# Side-chain replacements in a minibinder against a Marinimicrobia ABM domain

A phenylalanine on a long target strand, with binder side chains gathered around it, marked one end of the site studied here. The target was the ABM domain-containing protein from Candidatus Marinimicrobia, and the binder was a 72-residue miniprotein. All structures and effects on binding below were predicted by computation, and none was checked by experiment.

Target sequence: MIESIDEYVIKPEYRARFELTFGPGGAWDHMFSRCEGYRGTTVLRDTETPERFLVVNLWDSVEHRDKALKKHEEALSHVRTDLNAWTESEMYQGVFTVLVKAIVRPRHFGRQSSKERRY

Starting binder: MVRLSEEEAARLLEEYVRIAREEYPDYNVLEVVLLEKNGQYYIRVTMEPGEDIPPDLPFPGYFRVMYPPEIR

In silico complex, binder last:
Amino acid sequence: MIESIDEYVIKPEYRARFELTFGPGGAWDHMFSRCEGYRGTTVLRDTETPERFLVVNLWDSVEHRDKALKKHEEALSHVRTDLNAWTESEMYQGVFTVLVKAIVRPRHFGRQSSKERRY
Amino acid sequence: MVRLSEEEAARLLEEYVRIAREEYPDYNVLEVVLLEKNGQYYIRVTMEPGEDIPPDLPFPGYFRVMYPPEIR
């Protein structure tokens, strides 16, 4: 299992559009929700820097991720064009192996859902 | 660099739950993840605002990345 992590510093006037893109029913969710091996997307905000975000995509493997990105290459290109316009800077991108996860407090949010869980 | 057993990894993550609670007392810790890339280890803590922090996003998830010296 892997996480594909992208880091963004988002211009304040575009924050709402950024969040909607990666939220349930947004363009990102629409592209990947039916892709094999896709387990969901979580948008996280830096506790120290409120304009800094991570977009965390959970996949069963690098192979599943790479296949899905190729399959949706055109739609992904449009989303990335919008992201470039919304971002002050894109600081980091990487694919990480998930070694261990500890769920401390599984919170039911009712307001959001992912393929596997809610925040 | 130390390879972690399942038990050692669980203890490590429990320690970082405590550290995150101490450092961010106004948040609720939701999960802690041990991540690896190119032989480097990262701990990502995922949190939500506690009752005393007004929500200002439709996504109440927050993060902090920590670098565990114990496994480097």
């Amino acid at each position: 299992m892997i996480e594909s992590i992208d880091e963004y510093v988002i211009k304040p006037e575009y924050r709402a559009r950024f969040e909607l893109t990666f939220g349930p029913g947004g363009a990102w969710d629409h592209m990947f929700s039916r892709c094999e091996g896709y387990r969901g997307t979580t948008v996280l905000r830096d506790t120290e820097t409120p304009e800094r975000f991570l977009v965390v995509n959970l996949w069963d493997s690098v192979e599943h991720r790479d296949k899905a990105l190729k399959k949706h290459e055109e739609a992904l290109s449009h989303v990335r064009t919008d992201l470039n316009a919304w971002t002050e800077s894109e600081m980091y991108q990487g694919v990480f192996t998930v070694l261990v996860k500890a769920i401390v407090r599984p919170r039911h949010f009712g307001r959001q859902s992912s393929k596997e869980r809610r925040y | 660099m130390v390879r972690l057993s399942e038990e050692e990894a669980a203890r490590l993550l429990e320690e970082y739950v405590r550290i995150a609670r101490e450092e961010y007392p106004d948040y609720n810790v939701l999960e802690v993840v041990l991540l690896e890339k190119n032989g480097q280890y990262y701990i990502r803590v995922t949190m939500e605002p506690g009752e005393d922090i007004p929500p200002d996003l439709p996504f109440p998830g927050y993060f902090r990345v920590m670098y565990p010296p114990e496994i480097r």

The binder's first strand paired with the target backbone between T97 and R105, beside that phenylalanine, F96, while its first helix covered target V100 to V104. Its third strand paired with target R45 and T47, and the preceding loop lay near target E19 and F53. Each variant was compared with the parent sequence, meaning the best design up to that point.

## 1. K37R, Y62H and F63A

Together, K37R, Y62H and F63A were expected to leave binding about the same. In the binder's first strand, R37 kept target F96 and also reached G94. In the third, H62 and A63 made no steady contact, giving up the aromatic packing around target R45 and the backbone bonds from position 63. The binder shifted, and new contacts with target F96, I103 and V104 may have compensated.

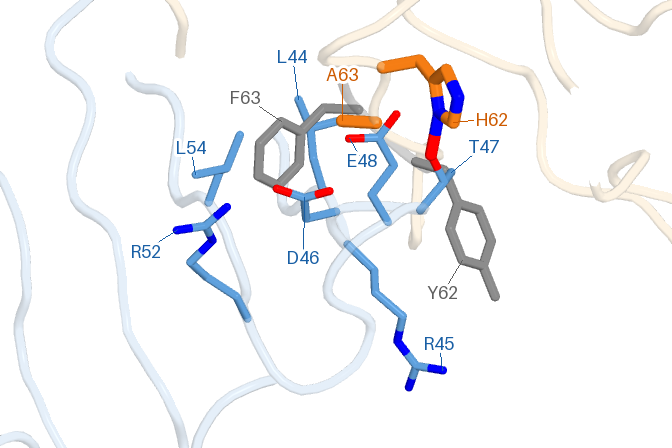
Binder replacements F63A and Y62H near target L44, R45, T47 and L54, with old side chains gray, new ones orange and target residues blue. The close-ups each come from a single predicted structure, whose polar contacts are dashed; some don't hold up in repeat predictions, and the text doesn't count them.

## 2. K37V, M47H and Y62L

The combination of K37V, M47H and Y62L was expected to hurt. Binder V37 still met target F96, and H47 in the second strand rested on target T47, which methionine had only grazed. L62 lost the tyrosine's contacts with target R45 and T47, and the binder moved, loosening its helix from V100 to A102. No single replacement could be blamed.

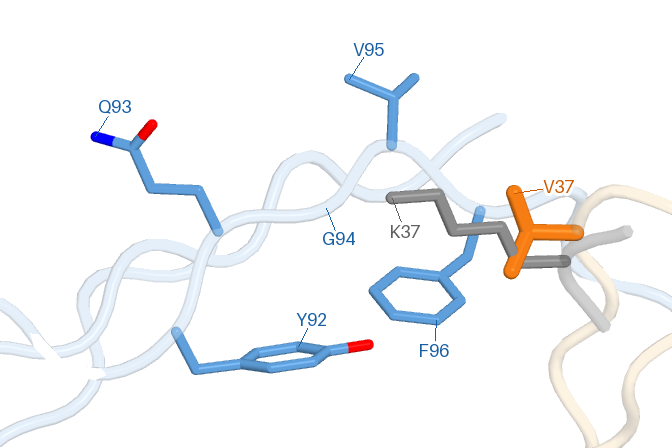
Binder replacement K37V beside target Y92 to F96.

## 3. F59G

Little change was predicted for F59G. The loop phenylalanine had lain against target E19 and G23, whereas glycine made no lasting contact. The ring therefore seemed to contribute little in this parent sequence.

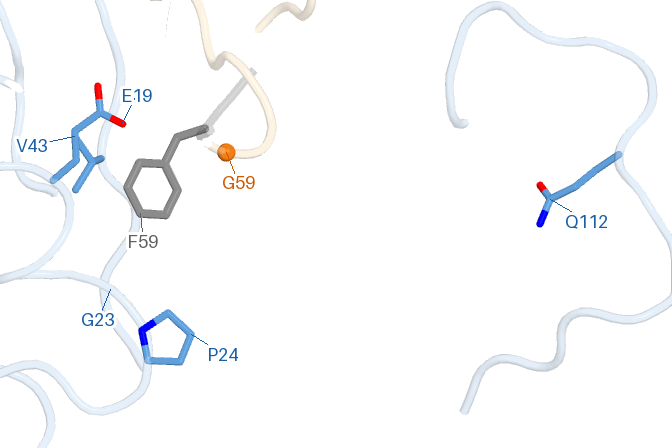
Binder replacement F59G near target E19, G23 and P24.

## 4. L30E

L30E was expected neither to help nor to hurt. This first-strand position bonded to target V104 and R105 through its backbone, and glutamate preserved that pairing, which probably explained the tolerance for a charge.

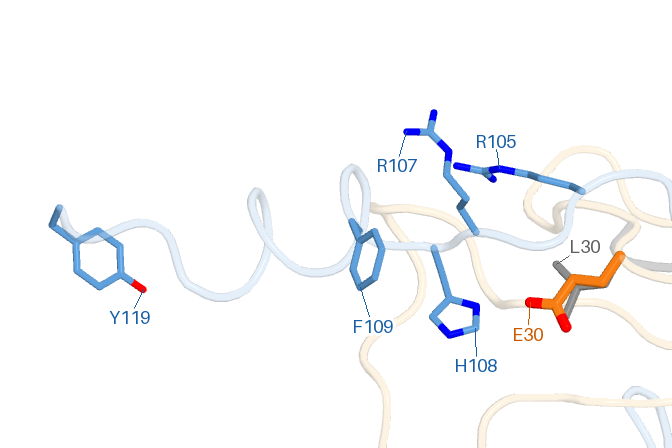
Binder replacement L30E near target R105, R107 and F109.

## 5. L35I, K37E and F63W

Introducing L35I, K37E and F63W was expected to hurt binding. I35 kept target F96 and V98 but lost E3, while E37 stayed on F96 and hydrogen-bonded to Y92. Binder F63 had packed across target L44 to D46 and R52 to L54; in the shifted complex, W63 retained only L54 and lost its backbone bonds. The larger ring may have fitted poorly, although its effect was not isolated.

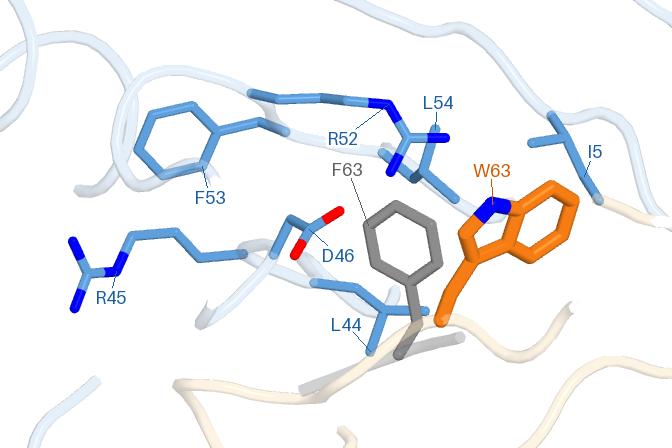
Binder replacement F63W near target L44, R45, F53 and L54.

## 6. L30Y, L34W and L35H

L30Y, L34W and L35H together were expected to hurt severely. The original leucines lay along the first strand, with L30 and L34 forming backbone bonds, L34 covering target L99, and L35 touching E3, F96 and V98. The variant could not be placed reliably on the target, so its contacts were unknown. The bulky rings may have disturbed strand pairing or the binder's fold.

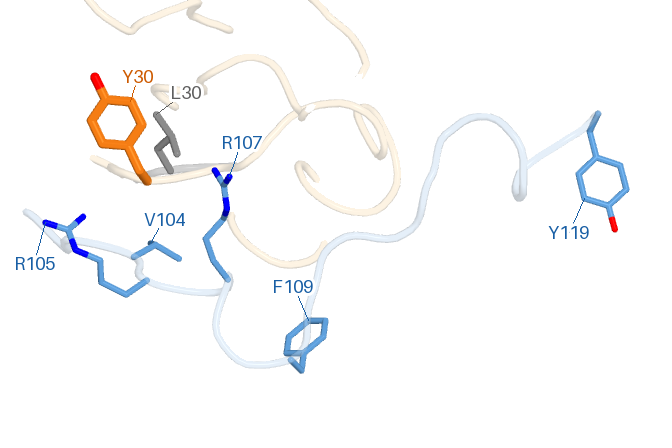
Binder replacement L30Y with target V104, R105, R107 and F109.

## 7. E31V

On its own, E31V was expected to hurt. Valine still touched target K101 from the first strand, but the binder shifted and lost contacts at target V100 and T47. A plausible cause was the removal of a negative charge beside the lysine.

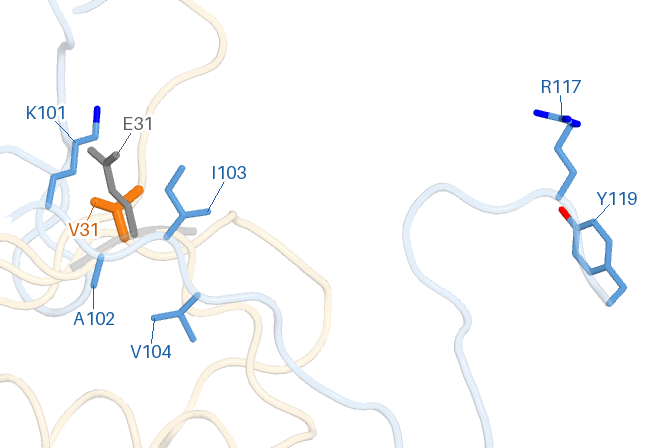
Binder replacement E31V near target K101, I103 and R117.

## 8. L57T

Predicted binding was essentially unchanged by L57T. The loop leucine had touched target R15, E19, R45 and F53, and the smaller, polar threonine held none of them. The binder also moved, and the contacts did not explain why these losses cost so little.

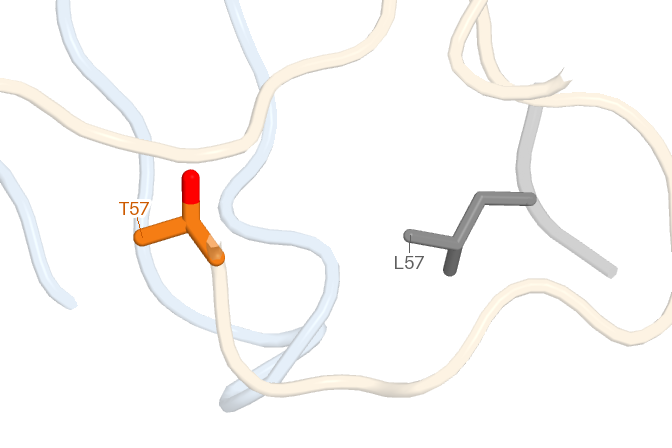
Binder replacement L57T, with the old binder superimposed on the new pose and no target residue near enough to draw.

## 9. F59P

F59P made no appreciable difference to predicted binding. Proline only brushed target E19 and F109, while neighboring binder P60 gained contact with E19. As with glycine, the loop appeared to manage without the aromatic ring.

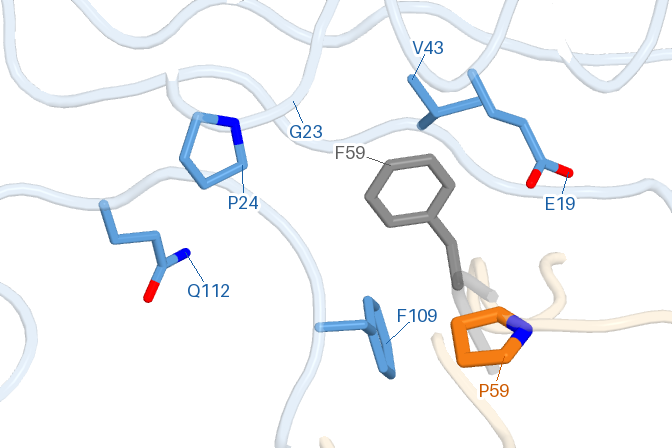
Binder replacement F59P near target E19, G23 and F109.

## 10. E31P, L57V and Y62A

The variant carrying E31P, L57V and Y62A was expected to hurt binding. P31 barely reached target K101 to I103, V57 lost the leucine's loop contacts, and A62 exchanged ring packing for backbone bonding to target T47 as the binder shifted. Proline lacks both glutamate's charge and a backbone NH, making it a likely but unproven contributor.

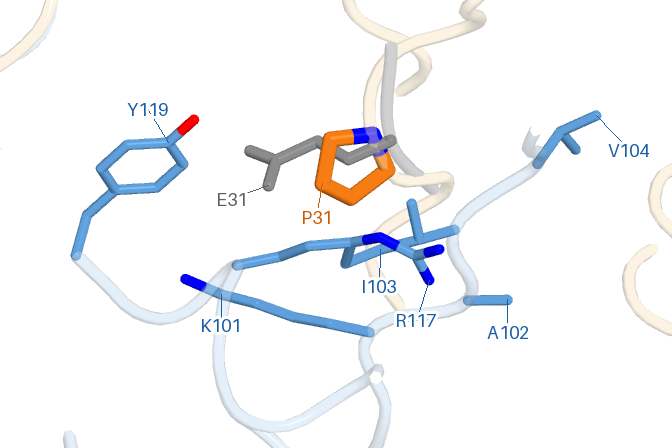
Binder replacement E31P beside target K101 to V104.

## 11. L35I

Taken alone, L35I was expected to be neutral. Isoleucine kept the leucine's contacts with target E3, F96 and V98, so this largely hydrophobic patch seemed to accept either shape. That pointed toward K37E, F63W or the combination as the difficulty in variant 5.

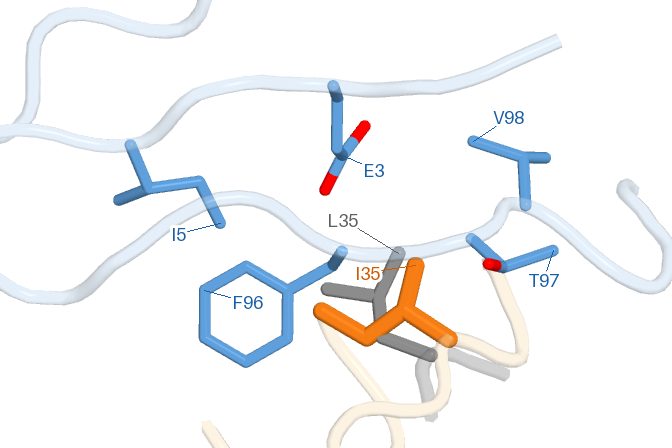
Binder replacement L35I against target E3, F96 and V98.

## 12. R21K

No real change was expected from R21K. Arginine and lysine at this helix position both scarcely touched target V104, and the replacement conserved the positive charge.

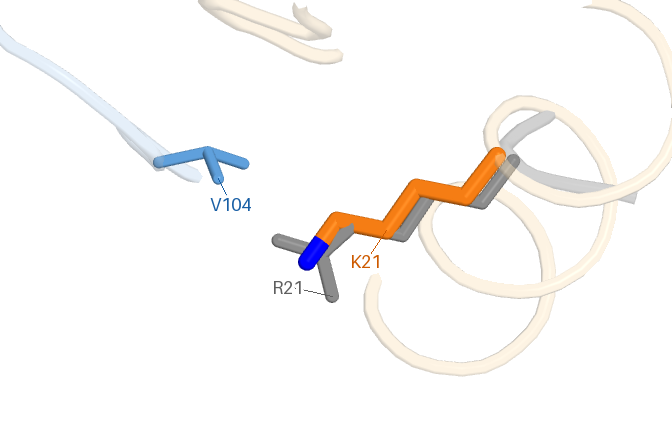
Binder replacement R21K near target V104.

## 13. E31W

Like the valine replacement, E31W was expected to hurt. Tryptophan lost target K101 and only skimmed A102 to V104, and the binder shifted. Since small and large uncharged residues had both fared worse, the acid beside K101 probably mattered more than side-chain size.

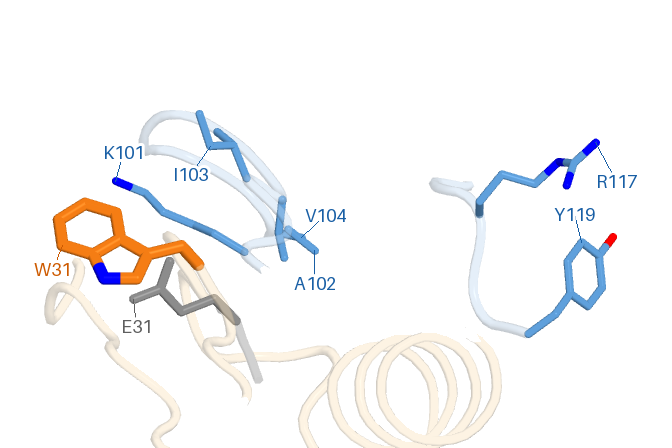
Binder replacement E31W near target K101, I103 and Y119.

## 14. R21W, V32D and Y41W

R21W, V32D and Y41W had little net effect on predicted binding. W21 reached from the helix to target R107, whereas W41 in the second strand lost most of the tyrosine's contact with L99. D32 kept the backbone bond to target A102, suggesting that this position served the interface mainly through its main chain.

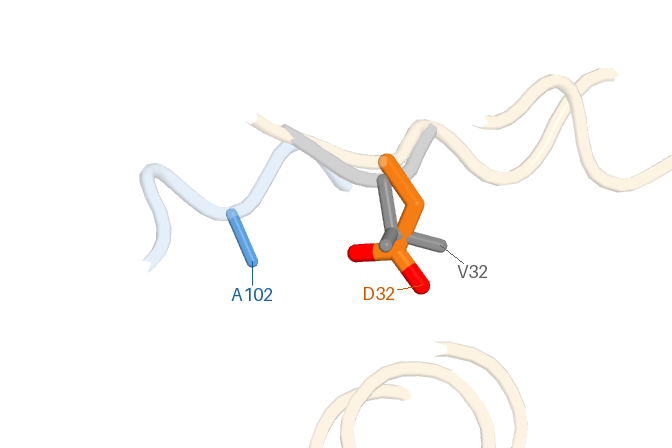
Binder replacement V32D beside target A102.

## 15. A9V

With A9V, binding was predicted to stay much as before. Valine sat on target V100 as alanine had, while binder L13 in the same helix lost K101 and A102. The extra hydrophobic bulk apparently offered no net advantage.

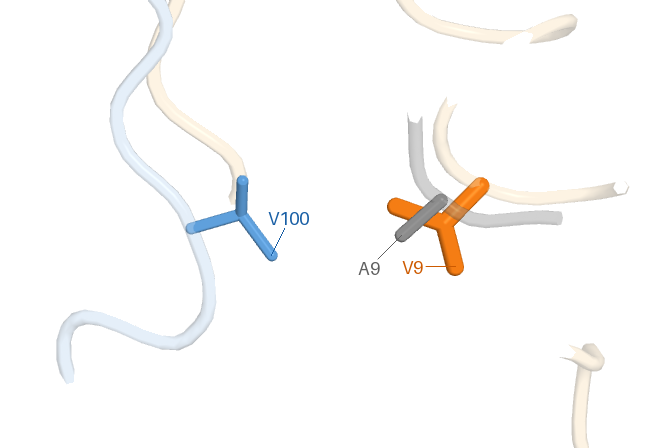
Binder replacement A9V against target V100.

## 16. P60V

P60V was expected to help, and it became the new parent sequence. The loop proline had touched only target F109, whereas valine settled against E19, V43, L44, R45 and F53. Binder G61 added a backbone bond to target V43, and binder E48 hydrogen-bonded to H108. Removing the proline ring probably freed the loop to extend the strand pairing and seat a hydrophobic side chain on this patch.

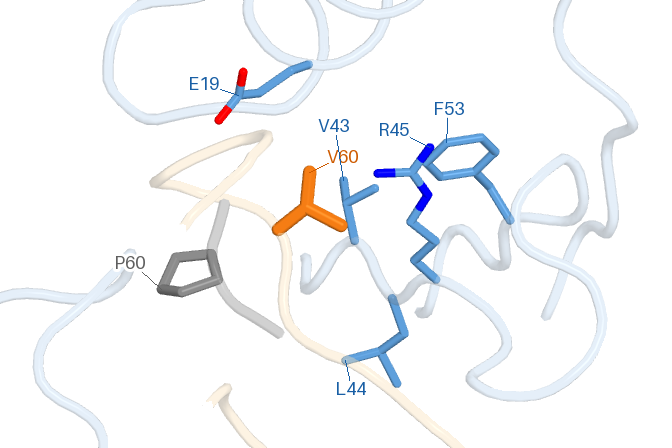
Binder replacement P60V with target E19, V43, L44, R45 and F53, the old binder superimposed on the new pose.

## 17. E8Q, L30Q and P55D

Added to P60V, the replacements E8Q, L30Q and P55D were expected to help further, and all were carried forward. Neither helix position 8 nor loop position 55 touched the target steadily, before or after. Q30 kept its backbone bond to target V104 but lost the bond to R105 and the leucine's packing on R105 and F109 in this parent sequence. The contacts did not account for the gain, and no replacement could be credited individually.

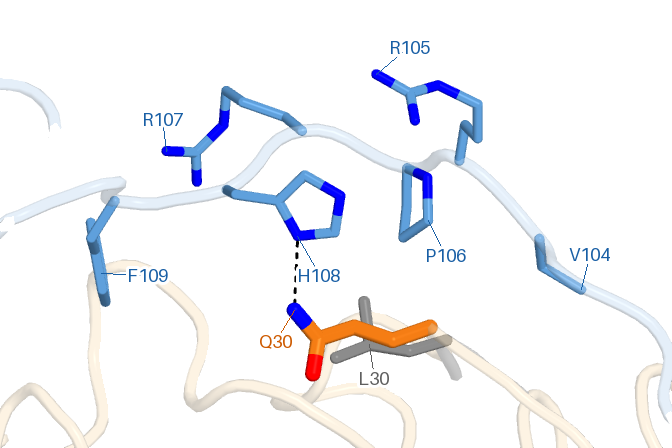
Binder replacement L30Q beside target V104 to F109.

## 18. D56Y, L57Q and F59L

Changing the loop with D56Y, L57Q and F59L was expected to hurt. Y56 gave up the salt bridge to target R45, and Q57 kept E19 but lost R15 and F53. Binder F59 had by now lain against target E19, P24, R111 and Q112; L59 instead met L44 and bonded to the R45 backbone. Binder V60 lost target F53, suggesting that the combination disturbed the loop's improved seating.

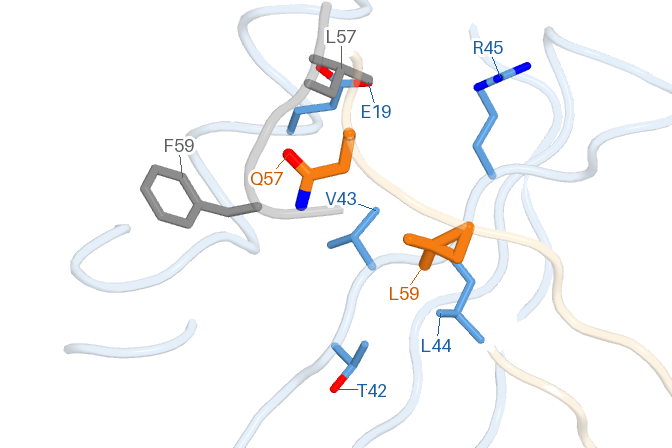
Binder replacements F59L and L57Q near target E19 and T42 to R45, with the old binder superimposed on the new pose.

## The resulting design

Variant 17 was the best overall, carrying E8Q, L30Q, P55D and P60V. It was expected to bind far better than the starting binder, and its interface was modelled with confidence.

Final binder: MVRLSEEQAARLLEEYVRIAREEYPDYNVQEVVLLEKNGQYYIRVTMEPGEDIPDDLPFVGYFRVMYPPEIR

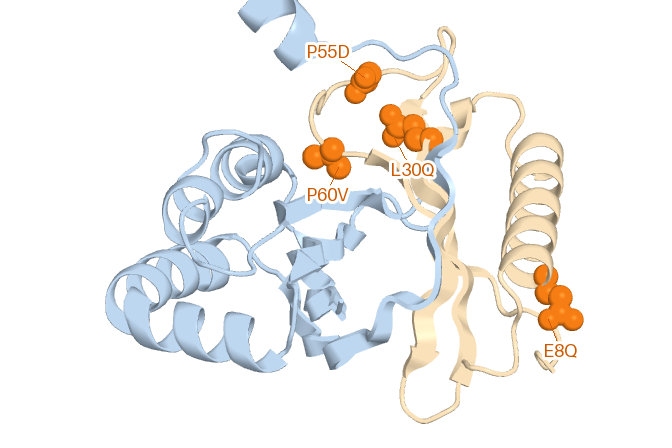
The whole final complex, with the target pale blue, the binder pale orange and side chains that differ from the start as orange spheres.

## What the predictions favored

The predictions favored a binder that paired backbones with two target segments, T97 to V104 and V43 to T47. Along the first, they favored an acid at binder position 31, which formed a salt bridge with target K101 in the final design, and leucine or isoleucine at 35 against F96 and V98. Binder L34 covered target L99, and hydrophobic helix residues 9, 13 and 17 lay over V100 to V104. Positions 30 and 32 bonded through the backbone and tolerated polar side chains.

At the second segment, the clearest single gain came from valine at binder position 60, against target V43, L44 and F53. The final design also kept D56 opposite target R45 and aromatic residues at 62 and 63, although none was shown to be individually necessary.

The predictions disfavored hydrophobic replacements at 31, proline at 60 and, most strongly, the combined introduction of rings at 30, 34 and 35. Positions 57 and 59 tolerated single replacements in the starting binder, but changing them together with 56 was expected to hurt once V60 was in place.